# Designing a minibinder against a ricin-type beta-trefoil lectin domain

The target is a ricin-type beta-trefoil lectin domain from Micromonospora.

Target sequence: MTVRMGGTNWRGVLARLAATMMLVAGAAVWTASPAAAAYTFTGQFQNFATGMCLDSNSAGSIYTLPCQAGNSWQMWTVSYADKAPSGYDRVTIRNRQSGLCLDMWEFGGPQQHANPCNGGLRQLIEGYGSNWNQVSLRLNFFDTRYICVDTHGSGDAYARACNYGSFQTWRLNGR

Starting minibinder: MEKEKLIKELKEILEQAIMFLDIVEAAKSSHKSPYPPTEADKKVIKEAEKTLIKKLEKLIKKIEKYLKKQ

The two are predicted to dock like this:
């Protein structure tokens, strides 16, 4: 299936780029693994608007439920990875119970998701805010354009274009 | 070196393109949702697509000029 947006044939653009790269014939092996975390925090992410906490399950769905102290499904380990070009920290965010990492998978989908930790760019989450007591969880998905973990009074959580309002602002409690 | 610089730039743009396509493809395959993409979401996607295309076309031109000098 060819991916199209407007009149653009993405497969054609990528094919031309791939053919050009073959002619350069460069062989480069490198990894982008983070060196060492500057910090590691474990706690609950409580939403500023709803007061509910980021929660997950064994299927990797992410949503919010009333905060419950000691519930490992609501405990997230935040590990420093590096600095984003924006100057804010990028982190991985791993669920304590499942071991899965928050993954900015779906733009505008019905719910946020967690996947096996892979060090990929969708799992390098930027903590945008003054500190971990007031932070939006955002992904630079392209050229300083951001999507944020968002929620609703229903408890659903999903990714949206960042507006940095109270529904997109979290406090990492218990760290 | 000019070759190494072009390879680095290509890698960075390809990583951005892969992420953009993953997110856009997920949005197209999403099930019915009470929270569909907003107009702000759609605008961000459209602007990102235009920028990505321009960056890819510019890089292709740089690589073509490099190859002509070889």
């Amino acid at each position: 299936m060819t991916v199209r947006m407007g009149g653009t044939n993405w497969r054609g653009v990528l094919a031309r780029l791939a053919a050009t790269m073959m002619l350069v014939a460069g062989a480069a092996v490198w990894t982008a693994s983070p060196a060492a975390a500057a910090y590691t925090f474990t706690g609950q992410f409580q939403n500023f608007a709803t007061g509910m906490c980021l929660d997950s399950n064994s299927a990797g769905s992410i949503y919010t439920l009333p905060c419950q102290a000691g519930n490992s499904w609501q405990m997230w380990t935040v590990s420093y990875a590096d600095k984003a070009p924006s100057g804010y920290d990028r982190v991985t965010i791993r669920n304590r119970q499942s071991g899965l990492c928050l993954d900015m998978w779906e733009f505008g989908g019905p719910q946020q998701h967690a996947n096996p930790c892979n060090g990929g760019l969708r799992q390098l989450i930027e903590g945008y805010g003054s500190n971990w007591n007031q932070v939006s969880l955002r992904l630079n998905f392209f050229d300083t354009r951001y999507i944020c973990v968002d929620t609703h009074g229903s408890g659903d959580a999903y990714a949206r274009a960042c507006n940095y309002g109270s529904f997109q602002t979290w406090r990492l409690n218990g760290r | 070196m000019e070759k190494e610089k072009l390879i680095k730039e290509l890698k960075e743009i390809l990583e951005q393109a892969i992420m953009f396509l993953d997110i856009v493809e997920a949005a197209k395959s999403s099930h019915k949702s009470p929270y569909p993409p907003t107009e702000a979401d759609k605008k961000v996607i459209k602007e990102a697509e235009k920028t990505l295309i321009k960056k890819l076309e510019k890089l292709i031109k740089k690589i073509e000029k490099y190859l002509k000098k070889q």

All structures and effects on binding described here come from computer predictions, not from measurements.

## The faces of the two helices

What do S29R in the binder's first helix and A48V in its second do together? The modelled interface improves. Ser29 has no lasting contact, whereas Arg29 forms a salt bridge with target Glu106. Binder Ala48 lies against target Phe141 and Phe142, and the larger Val48 against Phe141 and Arg145. Charge pairing or fuller packing could account for the gain. Both mutations enter the running best.

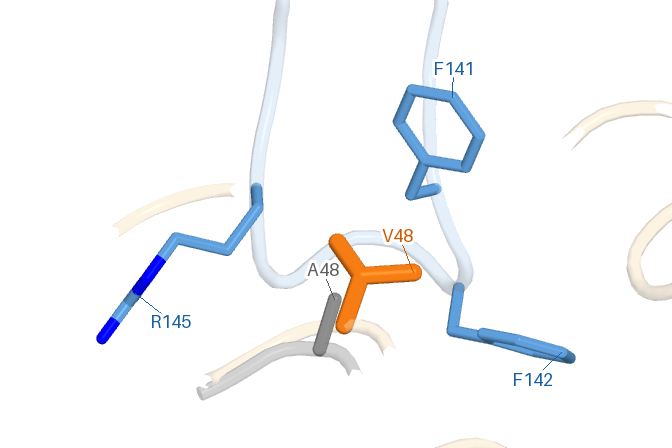
A48V beside target Phe141, Phe142 and Arg145, with the old side chain gray, the new one orange and target residues blue. Here and below, any dashes link polar atoms that lie close in one sampled model; the text follows the consensus of the predictions, so the two can differ.

How does L10A, early in the first helix, fare? The modelled interface deteriorates sharply, and the variant has no reliable predicted placement. Binder Leu10 rests against target Leu17 and Met21. Alanine is probably too short to cover this greasy patch, and it may also support the binder's own fold less well. Leucine stays.

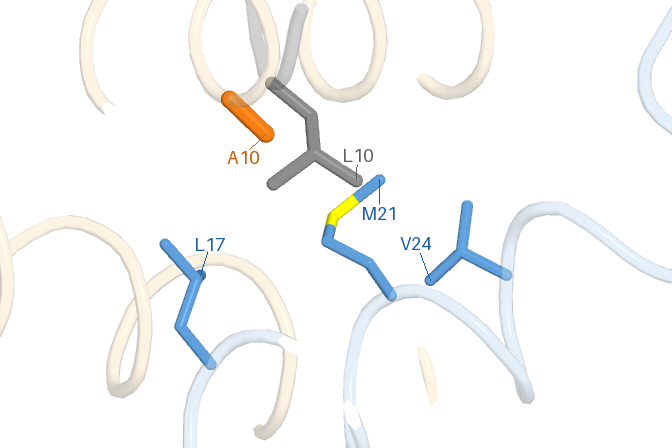
L10A with target Leu17, Met21 and Val24.

What follows from A26S, later in the same helix? This variant improves the modelled interface and becomes the running best. Binder Ala26 only leans on target Glu106. Ser26 keeps that contact, adds Trp105, and hydrogen-bonds to the backbone of target Trp105 and Phe107. A small hydroxyl seems well suited to a spot where backbone polar groups are within reach.

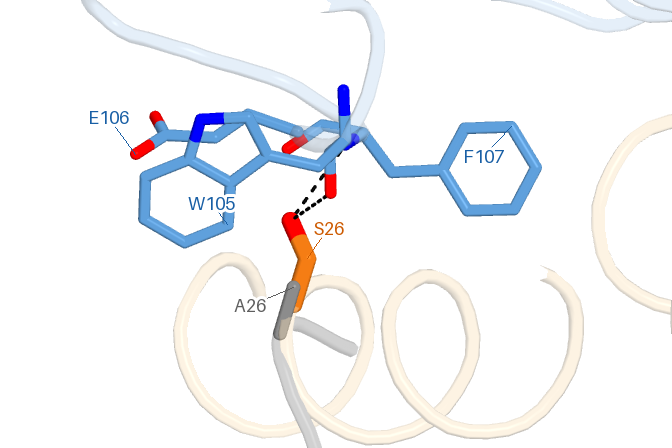
A26S with target Trp105, Glu106 and Phe107.

## Around target Trp10

What is the effect of E49D in the second helix? The modelled interface deteriorates badly, so Glu49 is retained. Both acids hydrogen-bond to target Thr8 and Trp10, but only glutamate also lies against the tryptophan. The shorter side chain may cost that packing, and aspartate is generally less comfortable in a helix.

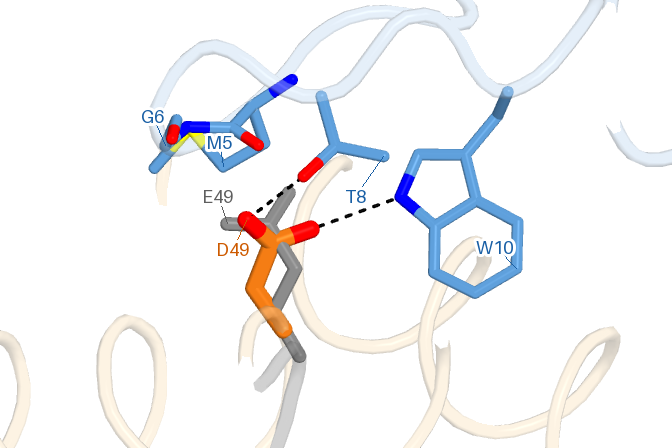
E49D with target Met5, Gly6, Thr8 and Trp10.

How do V24A and A27K in the first helix work alongside E49Q? Again the modelled interface deteriorates greatly, and none is kept. Binder position 24 loses target Met5, and position 27 loses target Phe107. Gln49 still touches target Trp10 but lacks glutamate's hydrogen bonds to it and to Thr8. Any of these losses could contribute.

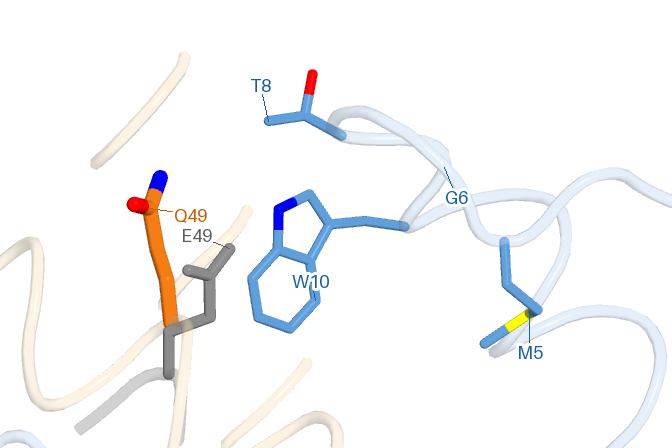
E49Q with target Met5, Gly6, Thr8 and Trp10.

What about K11Q and L21M, both in the first helix? The modelled interface is essentially unchanged, and the running best stands. Neither Lys11 nor Gln11 holds on to the target here. Binder Met21 keeps leucine's contact with target Trp10 and adds Leu14, while binder Glu49 lets go of Trp10. The gains and losses may offset each other, or these particular contacts may be dispensable.

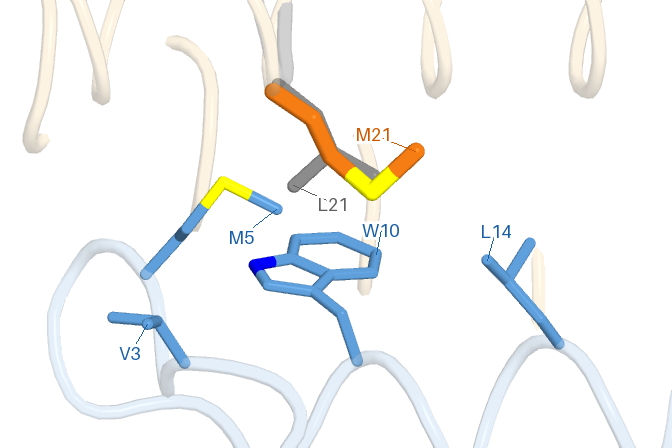
L21M with target Val3, Met5, Trp10 and Leu14.

## The second helix and the connecting loop

What happens with E47K and L56P in the second helix? The modelled interface deteriorates steeply, leaving no trustworthy binding arrangement, and both are dropped. Binder Glu47 forms a salt bridge with target Arg145, which lysine would be expected to repel. Binder Leu56 meets target Leu17, and a proline there would probably distort the helix. Either change might be enough.

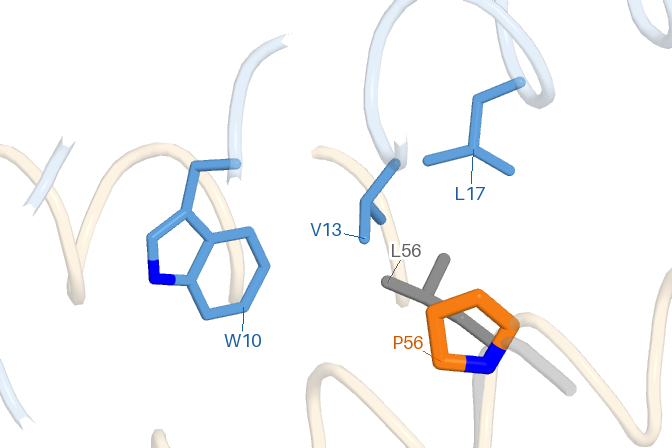
L56P laid onto the earlier design's pose, with target Trp10, Val13 and Leu17.

How does the binder respond to K28L in the first helix, Y35E in the loop and I63E in the second helix? Its modelled interface deteriorates heavily, and the variant is set aside. Binder Tyr35 nestles among target Gly108, His152, Asp156 and Tyr158 and hydrogen-bonds to Ser154 and Asp156. Glu35 gains a salt bridge with target Arg160, but gives up much of that network and brings negative charge close to Asp156.

Binder position 28 only grazes the target before and after, while Glu63 keeps isoleucine's contacts with target Thr20 and Val24 and adds a hydrogen bond to Thr20. The lost tyrosine is a plausible cause, though it is not tested alone.

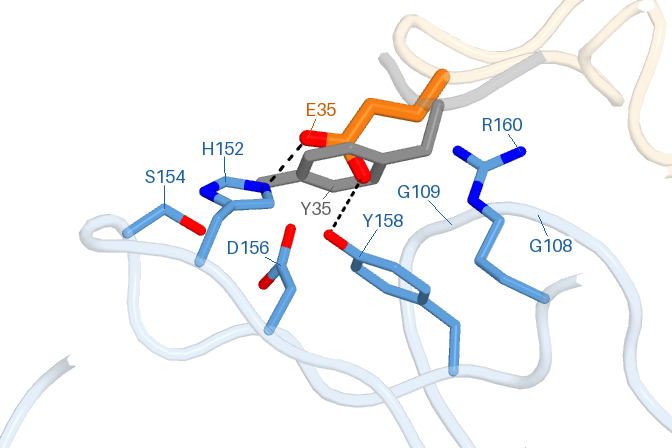
Y35E with target Gly108, His152, Ser154, Asp156, Tyr158 and Arg160.

## Along the first helix

What does K28F do by itself? The modelled interface deteriorates markedly, so lysine remains. Binder Lys28 just brushes target Val3 and Arg4, and Phe28 finds no stable partner. Such faint contacts do not explain the size of the effect. A hydrophobic side chain may be unwelcome here, which would also make K28L a suspect in the previous variant.

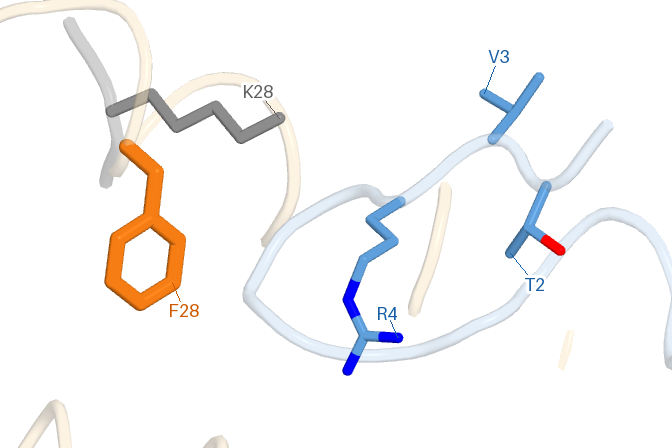
K28F with target Thr2, Val3 and Arg4.

What comes of combining K3R, I18E and V24L in this helix? The modelled interface improves, and all three join the running best. Binder Lys3 skims target Val24 and Gly26, and Arg3 only Gly26. Position 18 has no consistent contact either way, and binder position 24 trades target Met5 for a light touch on Trp10. Elsewhere, binder Ser33 gains a hydrogen bond to the backbone of target Gly108. The mutated residues' own contacts offer no clear explanation, and none can be credited individually.

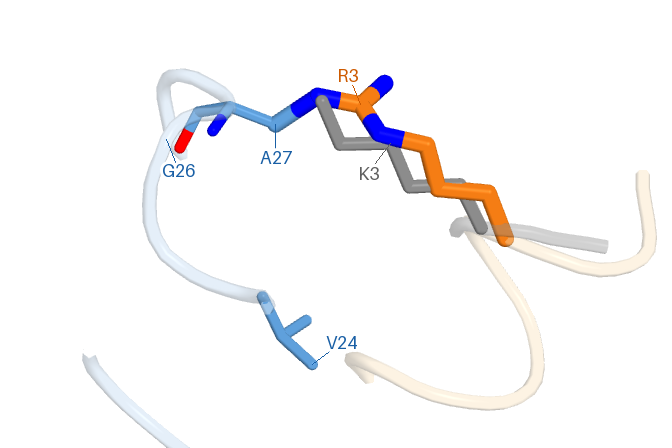
K3R with target Val24, Gly26 and Ala27.

How does D22M, in the middle of the helix, turn out? The modelled interface deteriorates severely, and aspartate is kept. Binder Asp22 touches target Trp105 and forms a salt bridge with Arg122. Met22 still reaches the arginine but loses both the charge pairing and the tryptophan, suggesting that hydrophobic contact is a poor substitute for an acid here.

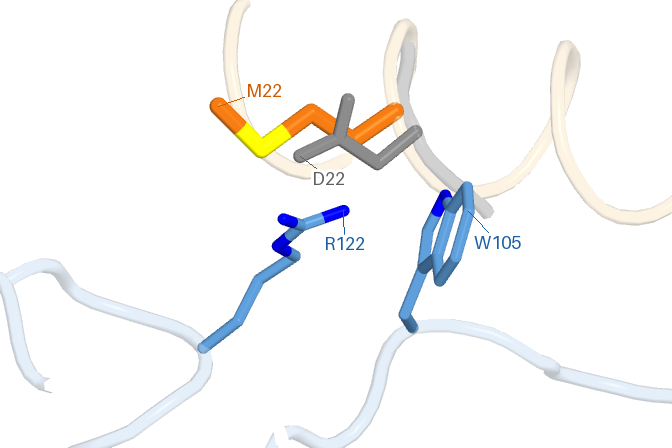
D22M with target Trp105 and Arg122.

## The loop and its flanking helices

What does E47R do in the second helix? The modelled interface deteriorates drastically, with no dependable docking predicted, so Glu47 stays. The mutation removes the acid paired with target Arg145 and puts a like charge in its place. Together with the earlier variant containing E47K, this suggests that a positive residue is unsuitable here.

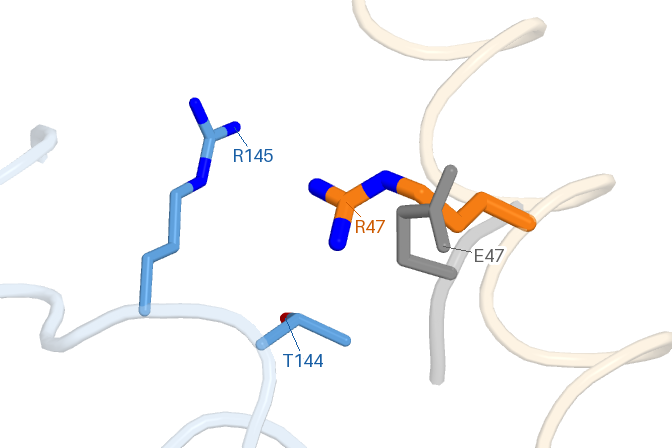
E47R with target Thr144 and Arg145.

What is the result of S33K in the loop with V44A in the second helix? There is a large deterioration in the modelled interface, and the binder's position becomes uncertain. Binder Ser33 hydrogen-bonds to the backbone of target Gly108, while binder Val44 sits against target Arg145 and Ala161. Lysine might crowd the first site and alanine underfill the second, but their effects cannot be separated. Neither is adopted.

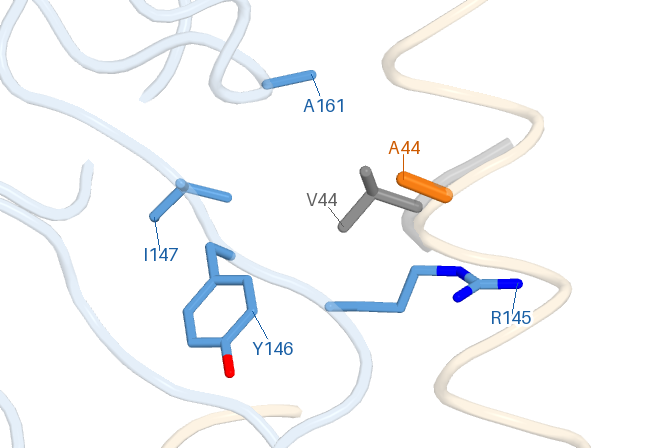
V44A laid onto the earlier design's pose, with target Arg145, Tyr146, Ile147 and Ala161.

Where do I23V in the first helix and P36D in the loop lead? The modelled interface deteriorates greatly, no convincing complex emerges, and both are discarded. Binder Ile23 fits among target Trp105, Phe107 and Phe141, an aromatic cluster that valine may fill less well. Binder Pro36 hydrogen-bonds to target Arg160 through its backbone. Aspartate could do likewise, but lacks the ring that may hold the loop in shape.

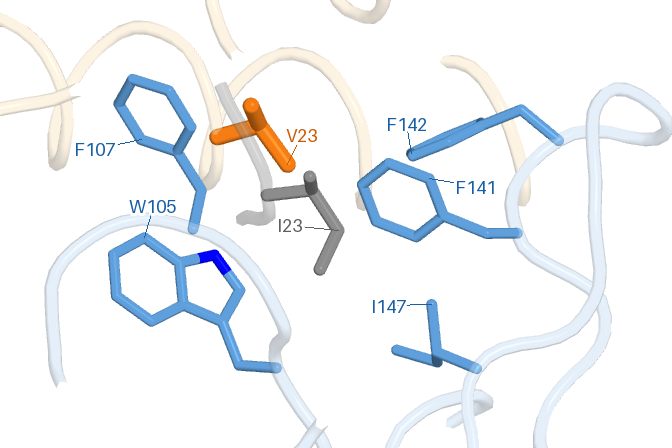
I23V with target Trp105, Phe107, Phe141, Phe142 and Ile147.

And P37K, one step further along the loop? It makes the modelled interface deteriorate sharply, again without a credible placement. Binder Pro37 has only glancing contact with target Arg160, so lost packing is an unlikely explanation. Lysine may loosen the loop or repel that arginine. The proline is retained.

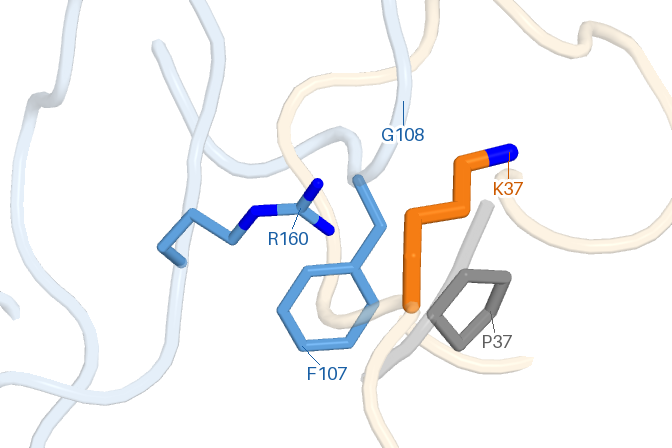
P37K laid onto the earlier design's pose, with target Phe107, Gly108 and Arg160.

## Aromatic and charged patches

How do F20L in the first helix and L67Y near the binder's C-terminus perform? The modelled interface deteriorates so far that no arrangement can be trusted, and neither is carried forward. Binder Phe20 rests on target Trp10, while Leu67 has no persistent contact. Loss of the aromatic pairing is a reasonable guess, although the tyrosine could also disturb the binder.

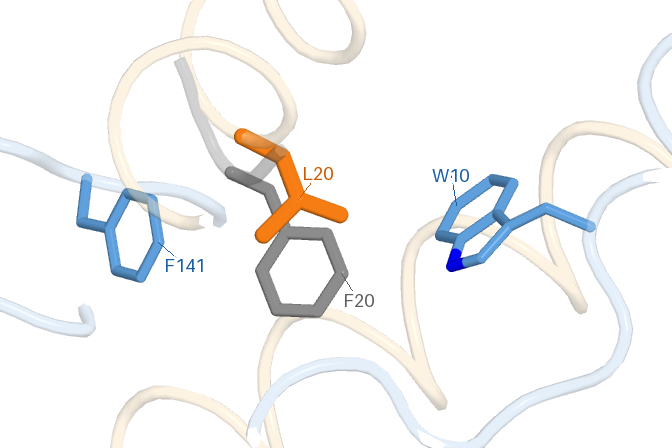
F20L with target Trp10 and Phe141.

What do E15K and M19L in the first helix do with D41E in the second? A pronounced deterioration of the modelled interface leaves the running best in place. Binder position 15 touches target Leu121 with either charge. Binder Leu19 keeps methionine's contacts with target Arg122 and Phe141 but exchanges Leu121 for Leu139.

Like Asp41, binder Glu41 forms a salt bridge with target Arg160 and a hydrogen bond to the Ala161 backbone. Meanwhile, binder Gln16 loses target Leu121 and its hydrogen bond to the Asn140 backbone. A shifted fit may be responsible, but no one mutation can be blamed.

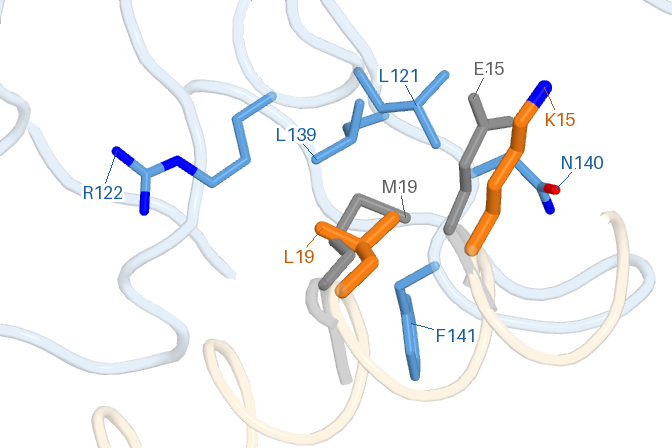
M19L and E15K with target Leu121, Arg122, Leu139, Asn140 and Phe141.

What happens when Y35H in the loop accompanies D41E and E49D in the second helix? The modelled interface deteriorates substantially, and none is taken up. Binder His35 keeps target Asp156, Tyr158 and Arg160 but loses tyrosine's reach to Gly108, His152 and Ser154. Binder Glu41 preserves aspartate's polar links, while Asp49 hydrogen-bonds to target Trp10 without lying against it. E49D was already costly alone, so the other mutations' shares are unknown.

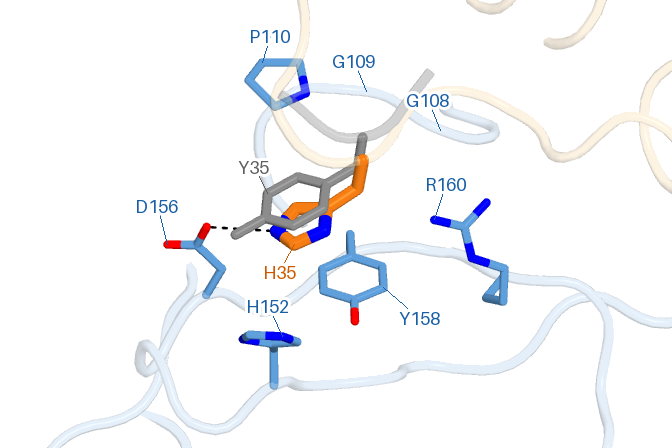
Y35H with target Gly108, His152, Asp156, Tyr158 and Arg160.

## The interface as a whole

The overall best design carries K3R, I18E, V24L, A26S, S29R and A48V. Its modelled interface is confidently predicted and greatly improved over the start.

Final minibinder: MEREKLIKELKEILEQAEMFLDILESAKRSHKSPYPPTEADKKVIKEVEKTLIKKLEKLIKKIEKYLKKQ

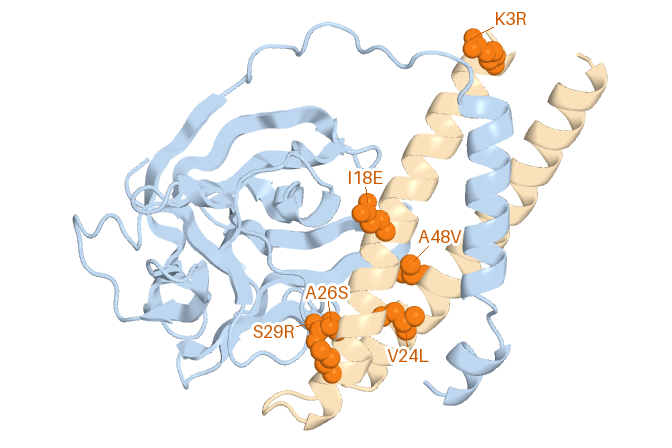
The whole final complex, with the target pale blue, the binder pale orange and side chains that differ from the start as orange spheres.

The predictions favor a binder that covers the target's hydrophobic patches and matches the charges around them. Single mutations give the clearest support: a sizeable hydrophobic residue at binder position 10, near target Met21; a small hydroxyl at 26, by the Trp105–Phe107 backbone; and acids at 22 and 47, opposite target Arg122 and Arg145. Glutamate is preferred at 49, beside target Trp10, as are lysine at 28 and proline at 37, for less certain reasons.

Combined mutations and contacts give weaker support to binder Phe20 at target Trp10, Met19, Ile23 and Val48 around target Phe141, and Arg29 opposite target Glu106. The same holds for binder Tyr35 by target Asp156 and Tyr158, and Asp41 at target Arg160.

The predictions argue against shrinking hydrophobic anchors, shortening Glu49, placing positive charge opposite target arginines or making position 28 hydrophobic. They also favor keeping prolines in the binder's loop and, more tentatively, out of its second helix.